The target is 2-aminomuconate deaminase from Pseudomonas.

Target sequence: MKNDPIQRCFSAAKWEKAGGYCRALRAGNIIVTSGTVAFDEDGNPYAPNDVYLQTRRCLEIIEAALQQLGTDRTRIIATRMYTTNVNWWPEIAKAHKAFFDGCEPTTMLLGVCALIGPEYLVEIEAQAQAATP

Starting minibinder sequence: GFLRRMRRALREFRRVAAETKDKTLRRNMRSIARAFARVLRRAASSGEISESAADDLLYMKRYMKRLARKADALNN

The two are predicted to dock like this:
Amino acid sequence: MKNDPIQRCFSAAKWEKAGGYCRALRAGNIIVTSGTVAFDEDGNPYAPNDVYLQTRRCLEIIEAALQQLGTDRTRIIATRMYTTNVNWWPEIAKAHKAFFDGCEPTTMLLGVCALIGPEYLVEIEAQAQAATP
Amino acid sequence: GFLRRMRRALREFRRVAAETKDKTLRRNMRSIARAFARVLRRAASSGEISESAADDLLYMKRYMKRLARKADALNN
Repeated sequence: MKNDPIQRCFSAAKWEKAGGYCRALRAGNIIVTSGTVAFDEDGNPYAPNDVYLQTRRCLEIIEAALQQLGTDRTRIIATRMYTTNVNWWPEIAKAHKAFFDGCEPTTMLLGVCALIGPEYLVEIEAQAQAATP
Repeated sequence: GFLRRMRRALREFRRVAAETKDKTLRRNMRSIARAFARVLRRAASSGEISESAADDLLYMKRYMKRLARKADALNN
């Protein structure tokens, strides 16, 4: 019997188990990620006062999850970005541009009143379409 | 050239991080250093440094300098 068509991957972050969710999920060639804030390798807030570096880190975490599921940033078709202050859009856009130069996805940036903790300035979710084998 | 200067900046920053006694600051410094190293490695493997990659490295270098100054202030 072939494997279940749904594949999940997890990061080293403990809260995925506690909250009952995965970092990313692949169903066929469509991959979606959970909302991702900038946490370091130990699960602590990353660069707590720098939205540029947090944007970069969110995207790095997302790409690491895509790589576990057989693809990478070149197959991301959409990013959705949430920030506690939309006036930071120039720094968020600069980091996003640096990450996606040459493989630009569709995108969105919205302001929200809060994220899961005050150290987190941006949260990103992504959708990718992996190449058919 | 540019990559050599960035590698030197990373080495110096790692040395400062190792001497930093504040645990939270040292952790932040190590995390940024790892991110800088990943970007630097990616840029080096591509053969040419794009404007976006260079800007990214320079931004991170400025951030590393700020952390190093903070570490120095806390040690004094």

None of these binders has been made or tested, so the structures and binding outcomes are all computed predictions.

## Step 1: D56→L/R66→Y

The D56→L/R66→Y variant is predicted to be a far worse binder than the starting design. Binder D56 normally forms a salt bridge with target R56 and a hydrogen bond with target Y52, while binder R66 pairs with target D50. Neither replacement is charged, and the variant has no reliable binding pose. Losing the ion pairs is the likely cause, though their shares can't be separated.

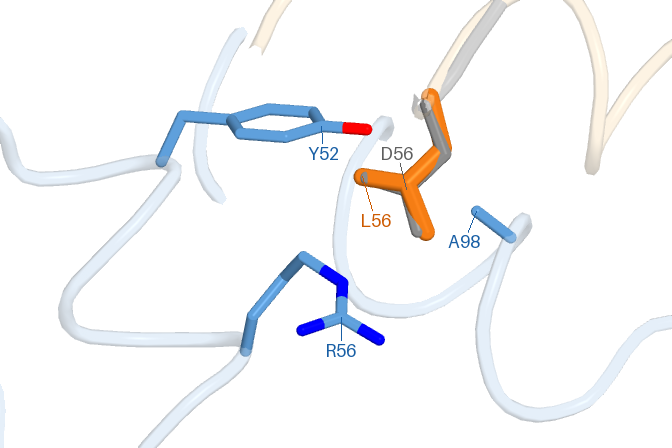
D56→L overlaid on the earlier pose, with the old side chain gray, the new one orange and target Y52, R56 and A98 blue. Dashes in these pictures mark polar contacts in a single prediction; the discussion ignores those that don't recur across predictions.

## Step 2: R34→W/R38→K

Introduce R34→W/R38→K and you get a decline in predicted binding. The two arginines form salt bridges with target E41 and E60, respectively, whereas both replacements only graze E60. Lysine keeps the charge but not the bridge, perhaps because it is shorter. New packing of binder M60 on target R56 apparently doesn't compensate.

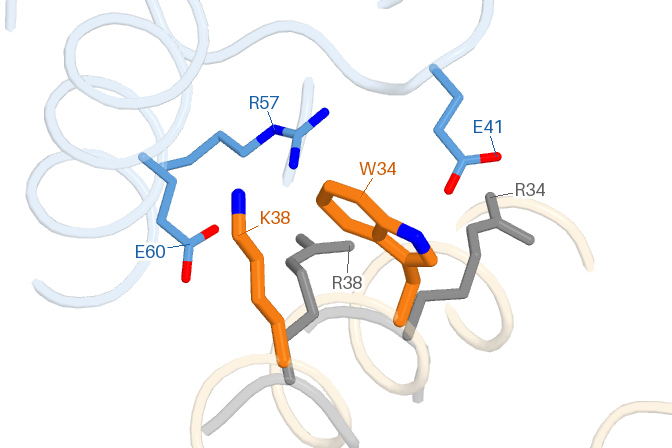
R34→W/R38→K beside target E41, R57 and E60.

## Step 3: R38→E/Y63→L

Swapped into the starting design, R38→E/Y63→L severely impairs modelled binding. No convincing pose emerges, so only the old contacts offer clues. Glutamate probably turns the attraction to target E60 into repulsion, and leucine removes the ring that lies against target D50 and L53.

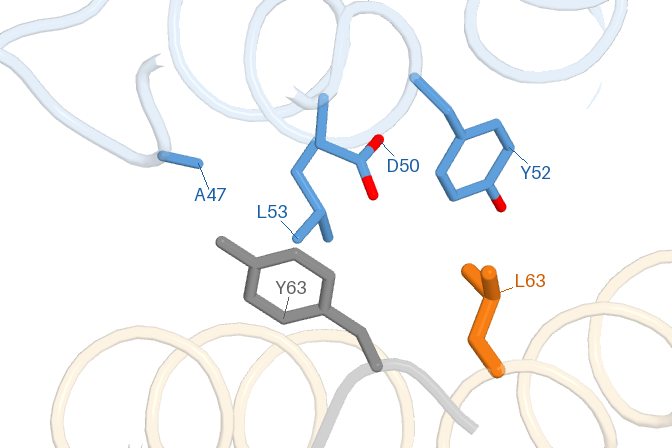
Y63→L with target A47, D50, Y52 and L53.

## Step 4: S31→L/S52→A

If S31→L/S52→A is engineered into this binder, the target is expected to find it a tighter partner. Binder S31 packs against target Y46 alone, but leucine also reaches target D40 and R57, plausibly filling that patch better. Binder A52 gives up serine's hydrogen bond to target D101 while still resting on target A98 and D101, and alanine generally suits a helix.

Elsewhere, binder M60 gains packing on target R56, and binder I32 loses its packing on target Y46. Either change could drive the improvement, and both carry forward.

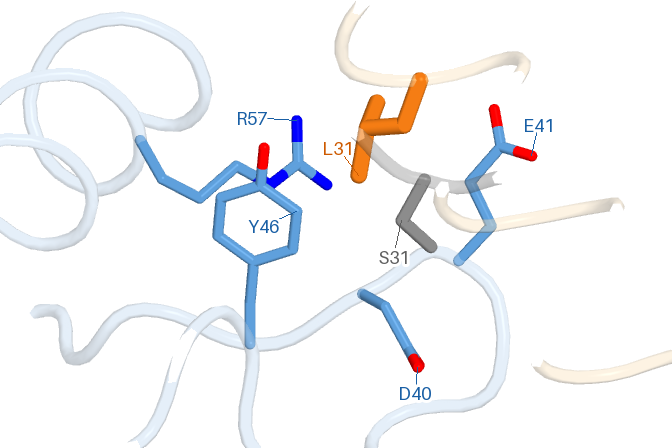
S31→L among target D40, E41, Y46 and R57.

## Step 5: V39→A/I49→P

In the predictions, V39→A/I49→P looks like a better binder than the best design so far. The contacts explain little. Binder position 39 only brushes target R56 before and after, and loop position 49 has no consistent target contact. Binder A52 does gain packing on target K97, so proline may help set the loop leading into helix 3. Both changes are kept.

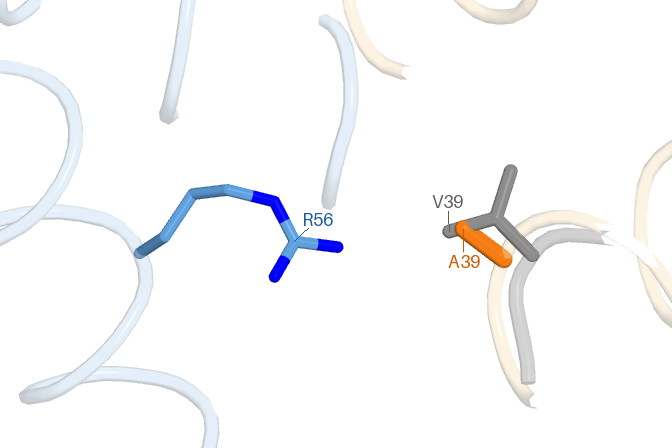
V39→A next to target R56.

## Step 6: A35→Y/Y59→R

Introduce A35→Y/Y59→R and the result is a steep decline in predicted binding. Binder Y35 gains a hydrogen bond to target R57 and packs on target R57 and E60, although binder L31 loses its packing on target D40.

At binder position 59, tyrosine hydrogen-bonds to target D50 and lies across target D50, Y52 and L53. Arginine keeps only the Y52 contact, and its new salt bridge to target E91 brings it near the like-charged target K94. The losses may well outweigh the new polar contacts.

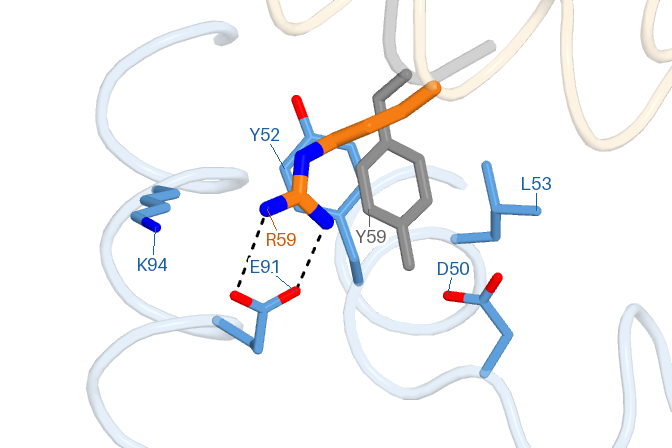
Y59→R with target D50, Y52, L53, E91 and K94.

## Step 7: A35→L/S50→T

Placed in the best design so far, A35→L/S50→T weakens computed binding. Locally, both look reasonable: leucine packs on target E60, and threonine keeps the hydrogen bond to target D101 while adding packing there. However, binder M60 no longer packs on target R56, so the extra bulk may disturb how the helices sit.

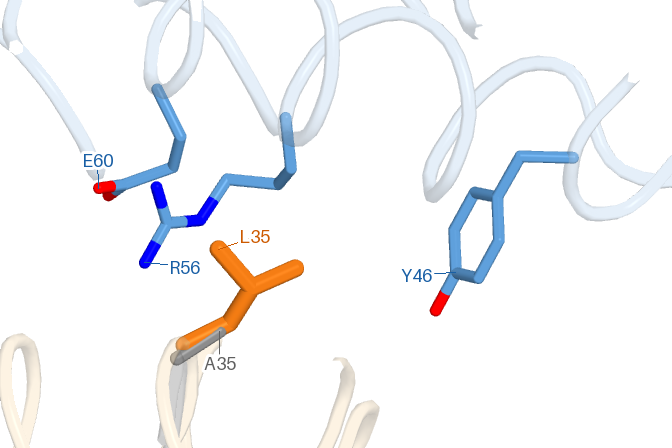
A35→L near target Y46, R56 and E60.

## Step 8: R42→W/Y59→G

With R42→W/Y59→G, the target is predicted to find this binder a much looser partner. Tryptophan removes a positive charge beside target R73, which sounds helpful, yet the variant has no trustworthy pose. Glycine strips away the side chain covering target D50, Y52 and L53 and tends to destabilize helices, though tryptophan may also contribute.

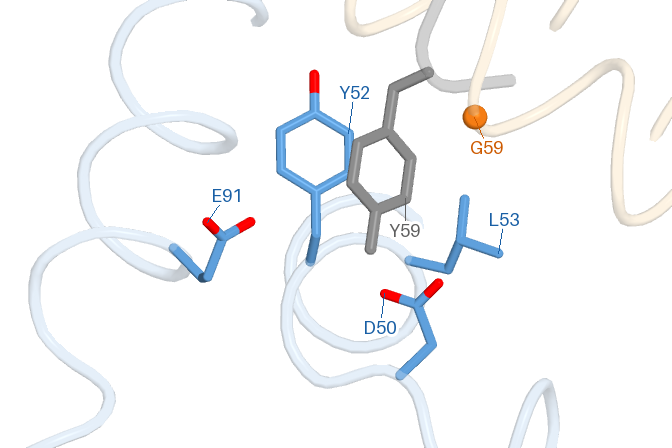
Y59→G beside target D50, Y52, L53 and E91.

## Step 9: R42→E/Y59→F

The R42→E/Y59→F variant is modelled as a far worse binder than the best design so far. In principle, glutamate could pair with target R73, and phenylalanine keeps the aromatic ring, but the binder can't be placed with confidence. The tyrosine's hydrogen bond to target D50 may be important, or binder R42's packing on target R73 may be worth more than their like charges suggest.

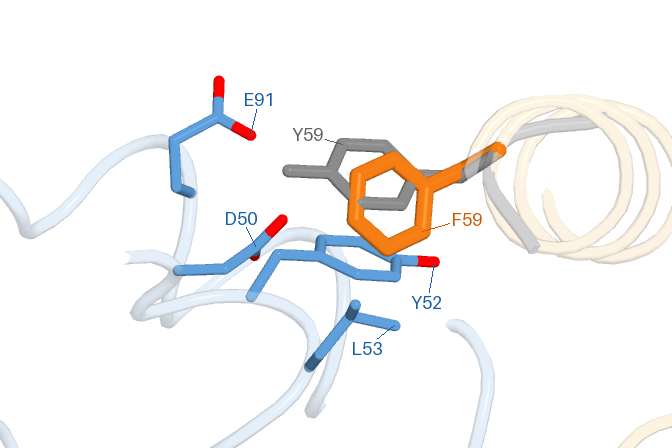
Y59→F overlaid on the earlier pose, with target D50, Y52, L53 and E91.

## Step 10: R34→T/A39→L

Make the R34→T/A39→L changes and you get a large drop in expected binding. Threonine loses the salt bridge to target E41, while leucine still only skims target R56. Binder R38 also loses its bridge to target E60. Helix 2 thus sheds both ion pairs, which probably outweighs gains such as binder I32 packing on target Y46.

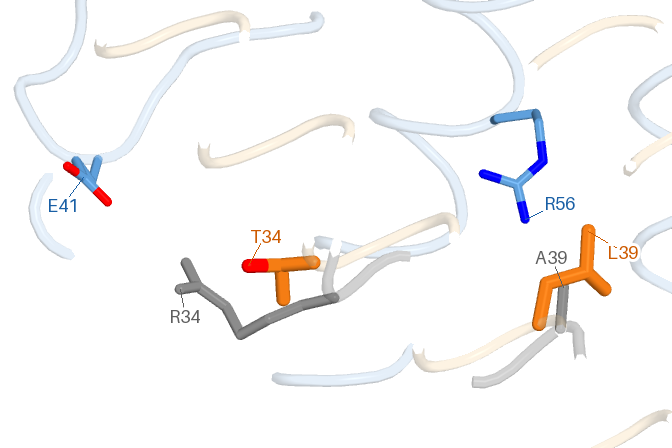
R34→T/A39→L with target E41 and R56.

## Step 11: N28→E/A35→S

Swapped into the best design so far, N28→E/A35→S boosts predicted binding. Where alanine makes only marginal contact, serine hydrogen-bonds to target E60 with little added bulk. Binder position 28 stays peripheral, trading a light touch on target D40 for equally faint ones on target Y46 and A47. The hydrogen bond is a plausible explanation, but neither change is tested alone. Both carry forward.

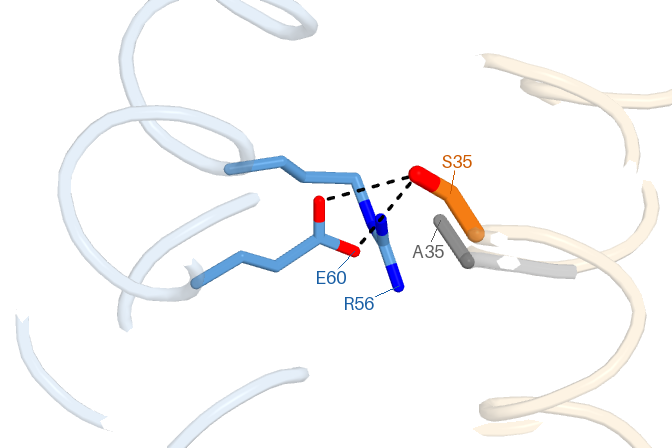
A35→S beside target R56 and E60.

## Step 12: M60→F/Y63→F

Engineer in M60→F/Y63→F and the target is expected to find the binder a far looser partner. The contacts don't account for this. Binder F60 keeps methionine's packing on target R56 and adds target L53, which binder F63 also still contacts. A rigid ring at 60 or the missing hydroxyl at 63 could be responsible.

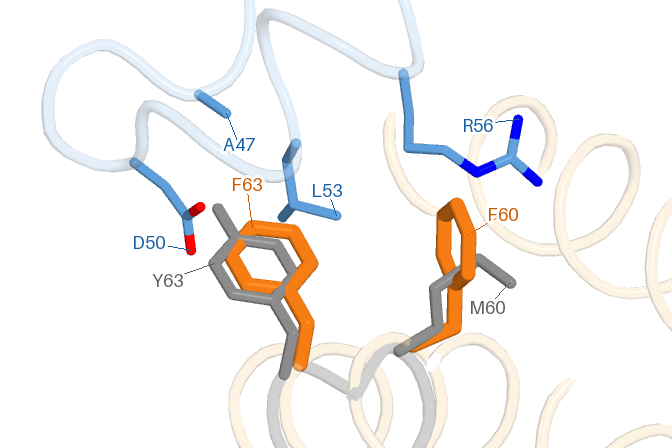
M60→F/Y63→F with target A47, D50, L53 and R56.

## Step 13: E28→L/Y59→H

Computationally, E28→L/Y59→H looks like a much worse binder than the best design so far. It yields no dependable pose. Binder E28 makes little contact, so suspicion falls more on position 59, where the smaller, more polar histidine probably can't both cover target Y52 and L53 and reach target D50.

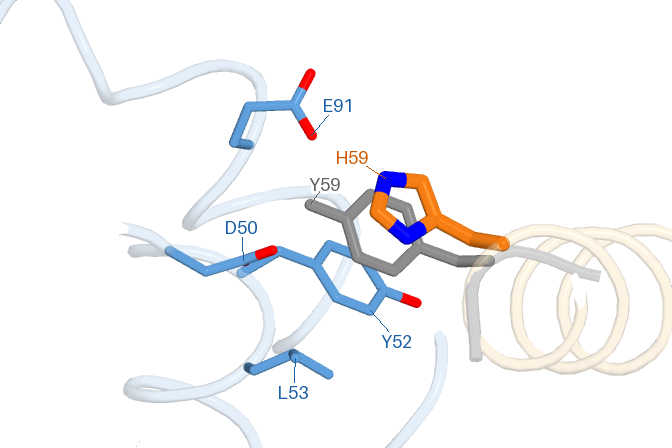
Y59→H overlaid on the earlier pose, near target D50, Y52, L53 and E91.

## Step 14: A39→L/R42→W

Introduce A39→L/R42→W and predicted binding falls sharply. The variant's placement is uncertain, but the original residues sit by target R56 and R73, respectively, and bulkier side chains may crowd that end of helix 2. Each change has already appeared in another losing pair, though never alone.

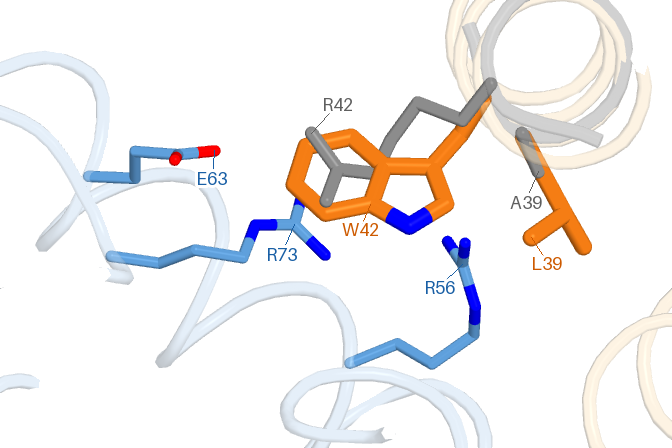
A39→L/R42→W overlaid on the earlier pose, with target R56, E63 and R73.

## Step 15: L31→E/Y63→L

Added to the best design so far, L31→E/Y63→L greatly impairs modelled binding. Binder E31 gains a salt bridge with target R57 and a hydrogen bond to the backbone of target E41, but it also sits close to the negative charges of target D40 and E41. That repulsion could explain why a neutral side chain suits this mixed-charge patch. Binder L63 still packs on target L53, though losing the ring may cost something too.

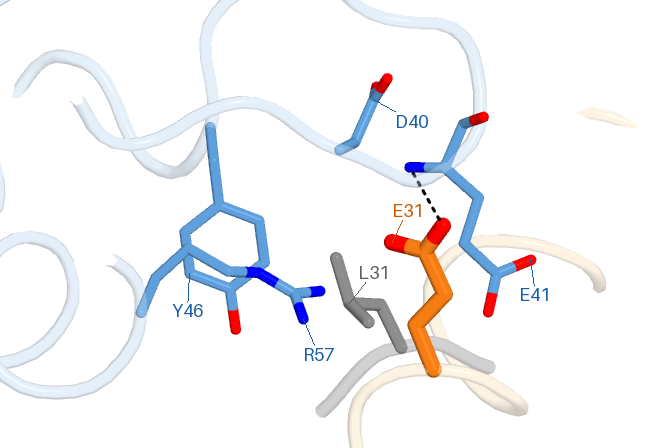
L31→E among target D40, E41, Y46 and R57.

## Step 16: I32→K/A39→S

If I32→K/A39→S goes into this binder, the target is predicted to find it a much looser partner. The contacts alone suggest otherwise, since lysine packs on target Y46 and serine hydrogen-bonds to target R56. One possibility is that pulling these polar groups out of water costs more than their contacts repay.

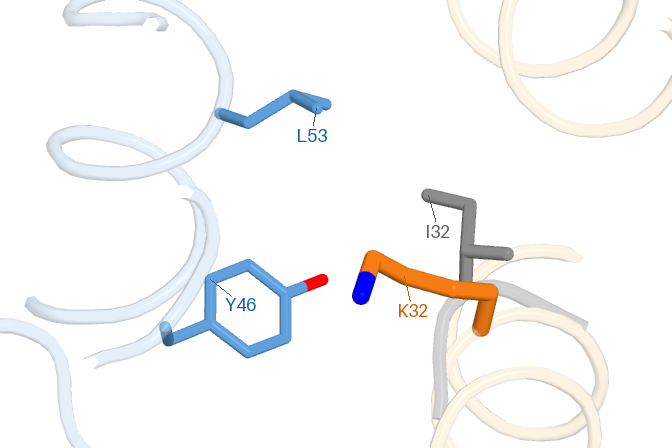
I32→K beside target Y46 and L53.

## Step 17: E28→Y/R38→Y

The E28→Y/R38→Y variant is predicted to bind about as well as the best design so far. Binder Y28 packs on target Y46 and hydrogen-bonds to the backbone of target A47. Binder Y38 trades the salt bridge with target E60 for a hydrogen bond to target Q67, and removes a like charge near target R57. Gains and losses seem to cancel, and neither change is kept.

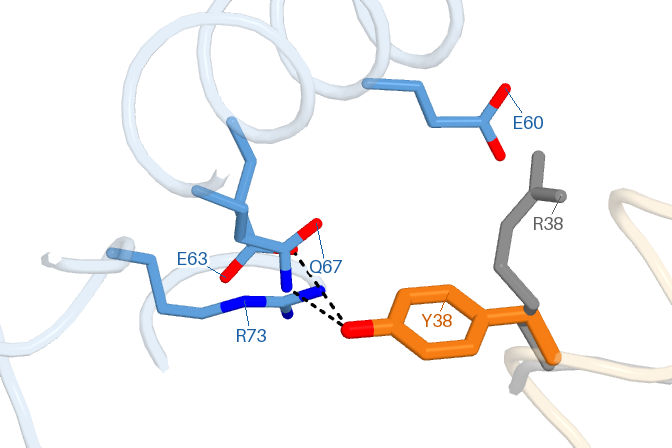
R38→Y with target E60, E63, Q67 and R73.

## Step 18: I32→T/A39→M

Introduce I32→T/A39→M and you get a major decline in computed binding. Binder I32 lightly touches target Y46 and L53, as binder A39 does target R56. Neither replacement holds a steady contact, and the binder shifts on the target. These positions may matter more for seating helix 2 than their faint contacts imply.

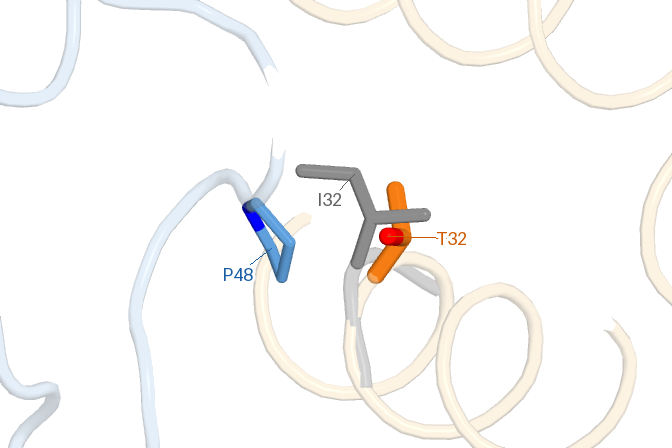
I32→T near target P48, with the old binder overlaid on the new pose.

## Step 19: E28→I/D56→N

Swapped into the best design so far, E28→I/D56→N severely weakens predicted binding. No reliable pose is found. Asparagine has roughly aspartate's shape but can't form the salt bridge with target R56. Together with step 1, this suggests that binder position 56 needs its charge, although a second change is present both times.

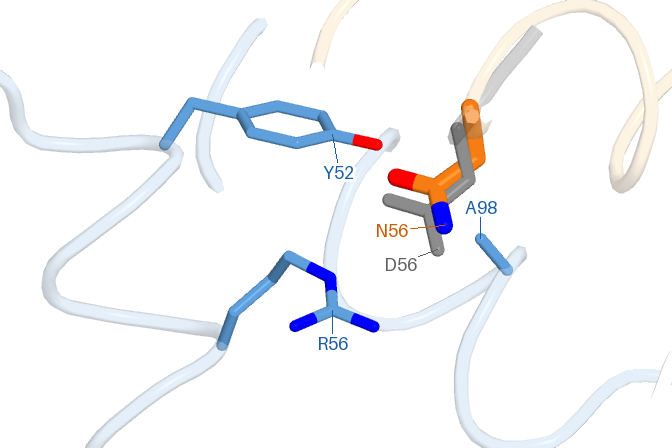
D56→N overlaid on the earlier pose, with target Y52, R56 and A98.

## The final design

The best design overall comes from step 11 and carries N28→E/S31→L/A35→S/V39→A/I49→P/S52→A. It is predicted to bind far better than the starting design, with a confidently modelled interface.

Final sequence: GFLRRMRRALREFRRVAAETKDKTLRREMRLIARSFARALRRAASSGEPSEAAADDLLYMKRYMKRLARKADALNN

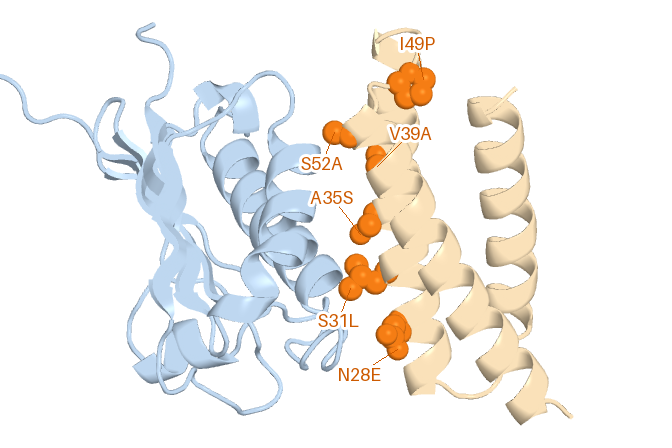
The final complex, with the target pale blue, the binder pale orange and side chains that differ from the start as orange spheres.

## What this target wants

Every step pairs two changes, so preferences at single positions are inferences. On binder helix 3, the predictions favor an aspartate at 56 facing target R56 and Y52, and a tyrosine at 59 spanning target D50, Y52 and L53. Every variant replacing either fares far worse, even with a close analogue. Around them, binder A52 sits on target K97 and A98, M60 on target R56 and Y63 on target L53, while R66 pairs with target D50. In the preceding loop, binder S50 hydrogen-bonds to target D101.

On helix 2, they favor a hydrophobic leucine at 31 against target Y46, a small hydrogen-bond donor at 35 for target E60, isoleucine at 32 and alanine at 39. Binder arginines meet the acidic surface: R27 pairs with target D40 and D42, R34 with target E41, and R38 with target E60, although tyrosine is tolerated at 38 alongside binder Y28.

The predictions argue against bulk at binder positions 35 and 39, a negative charge at 31, and replacing binder R42 despite its like-charged neighbor. They also caution against judging a change by the contacts it adds, since several variants gain hydrogen bonds or packing and are still expected to bind worse.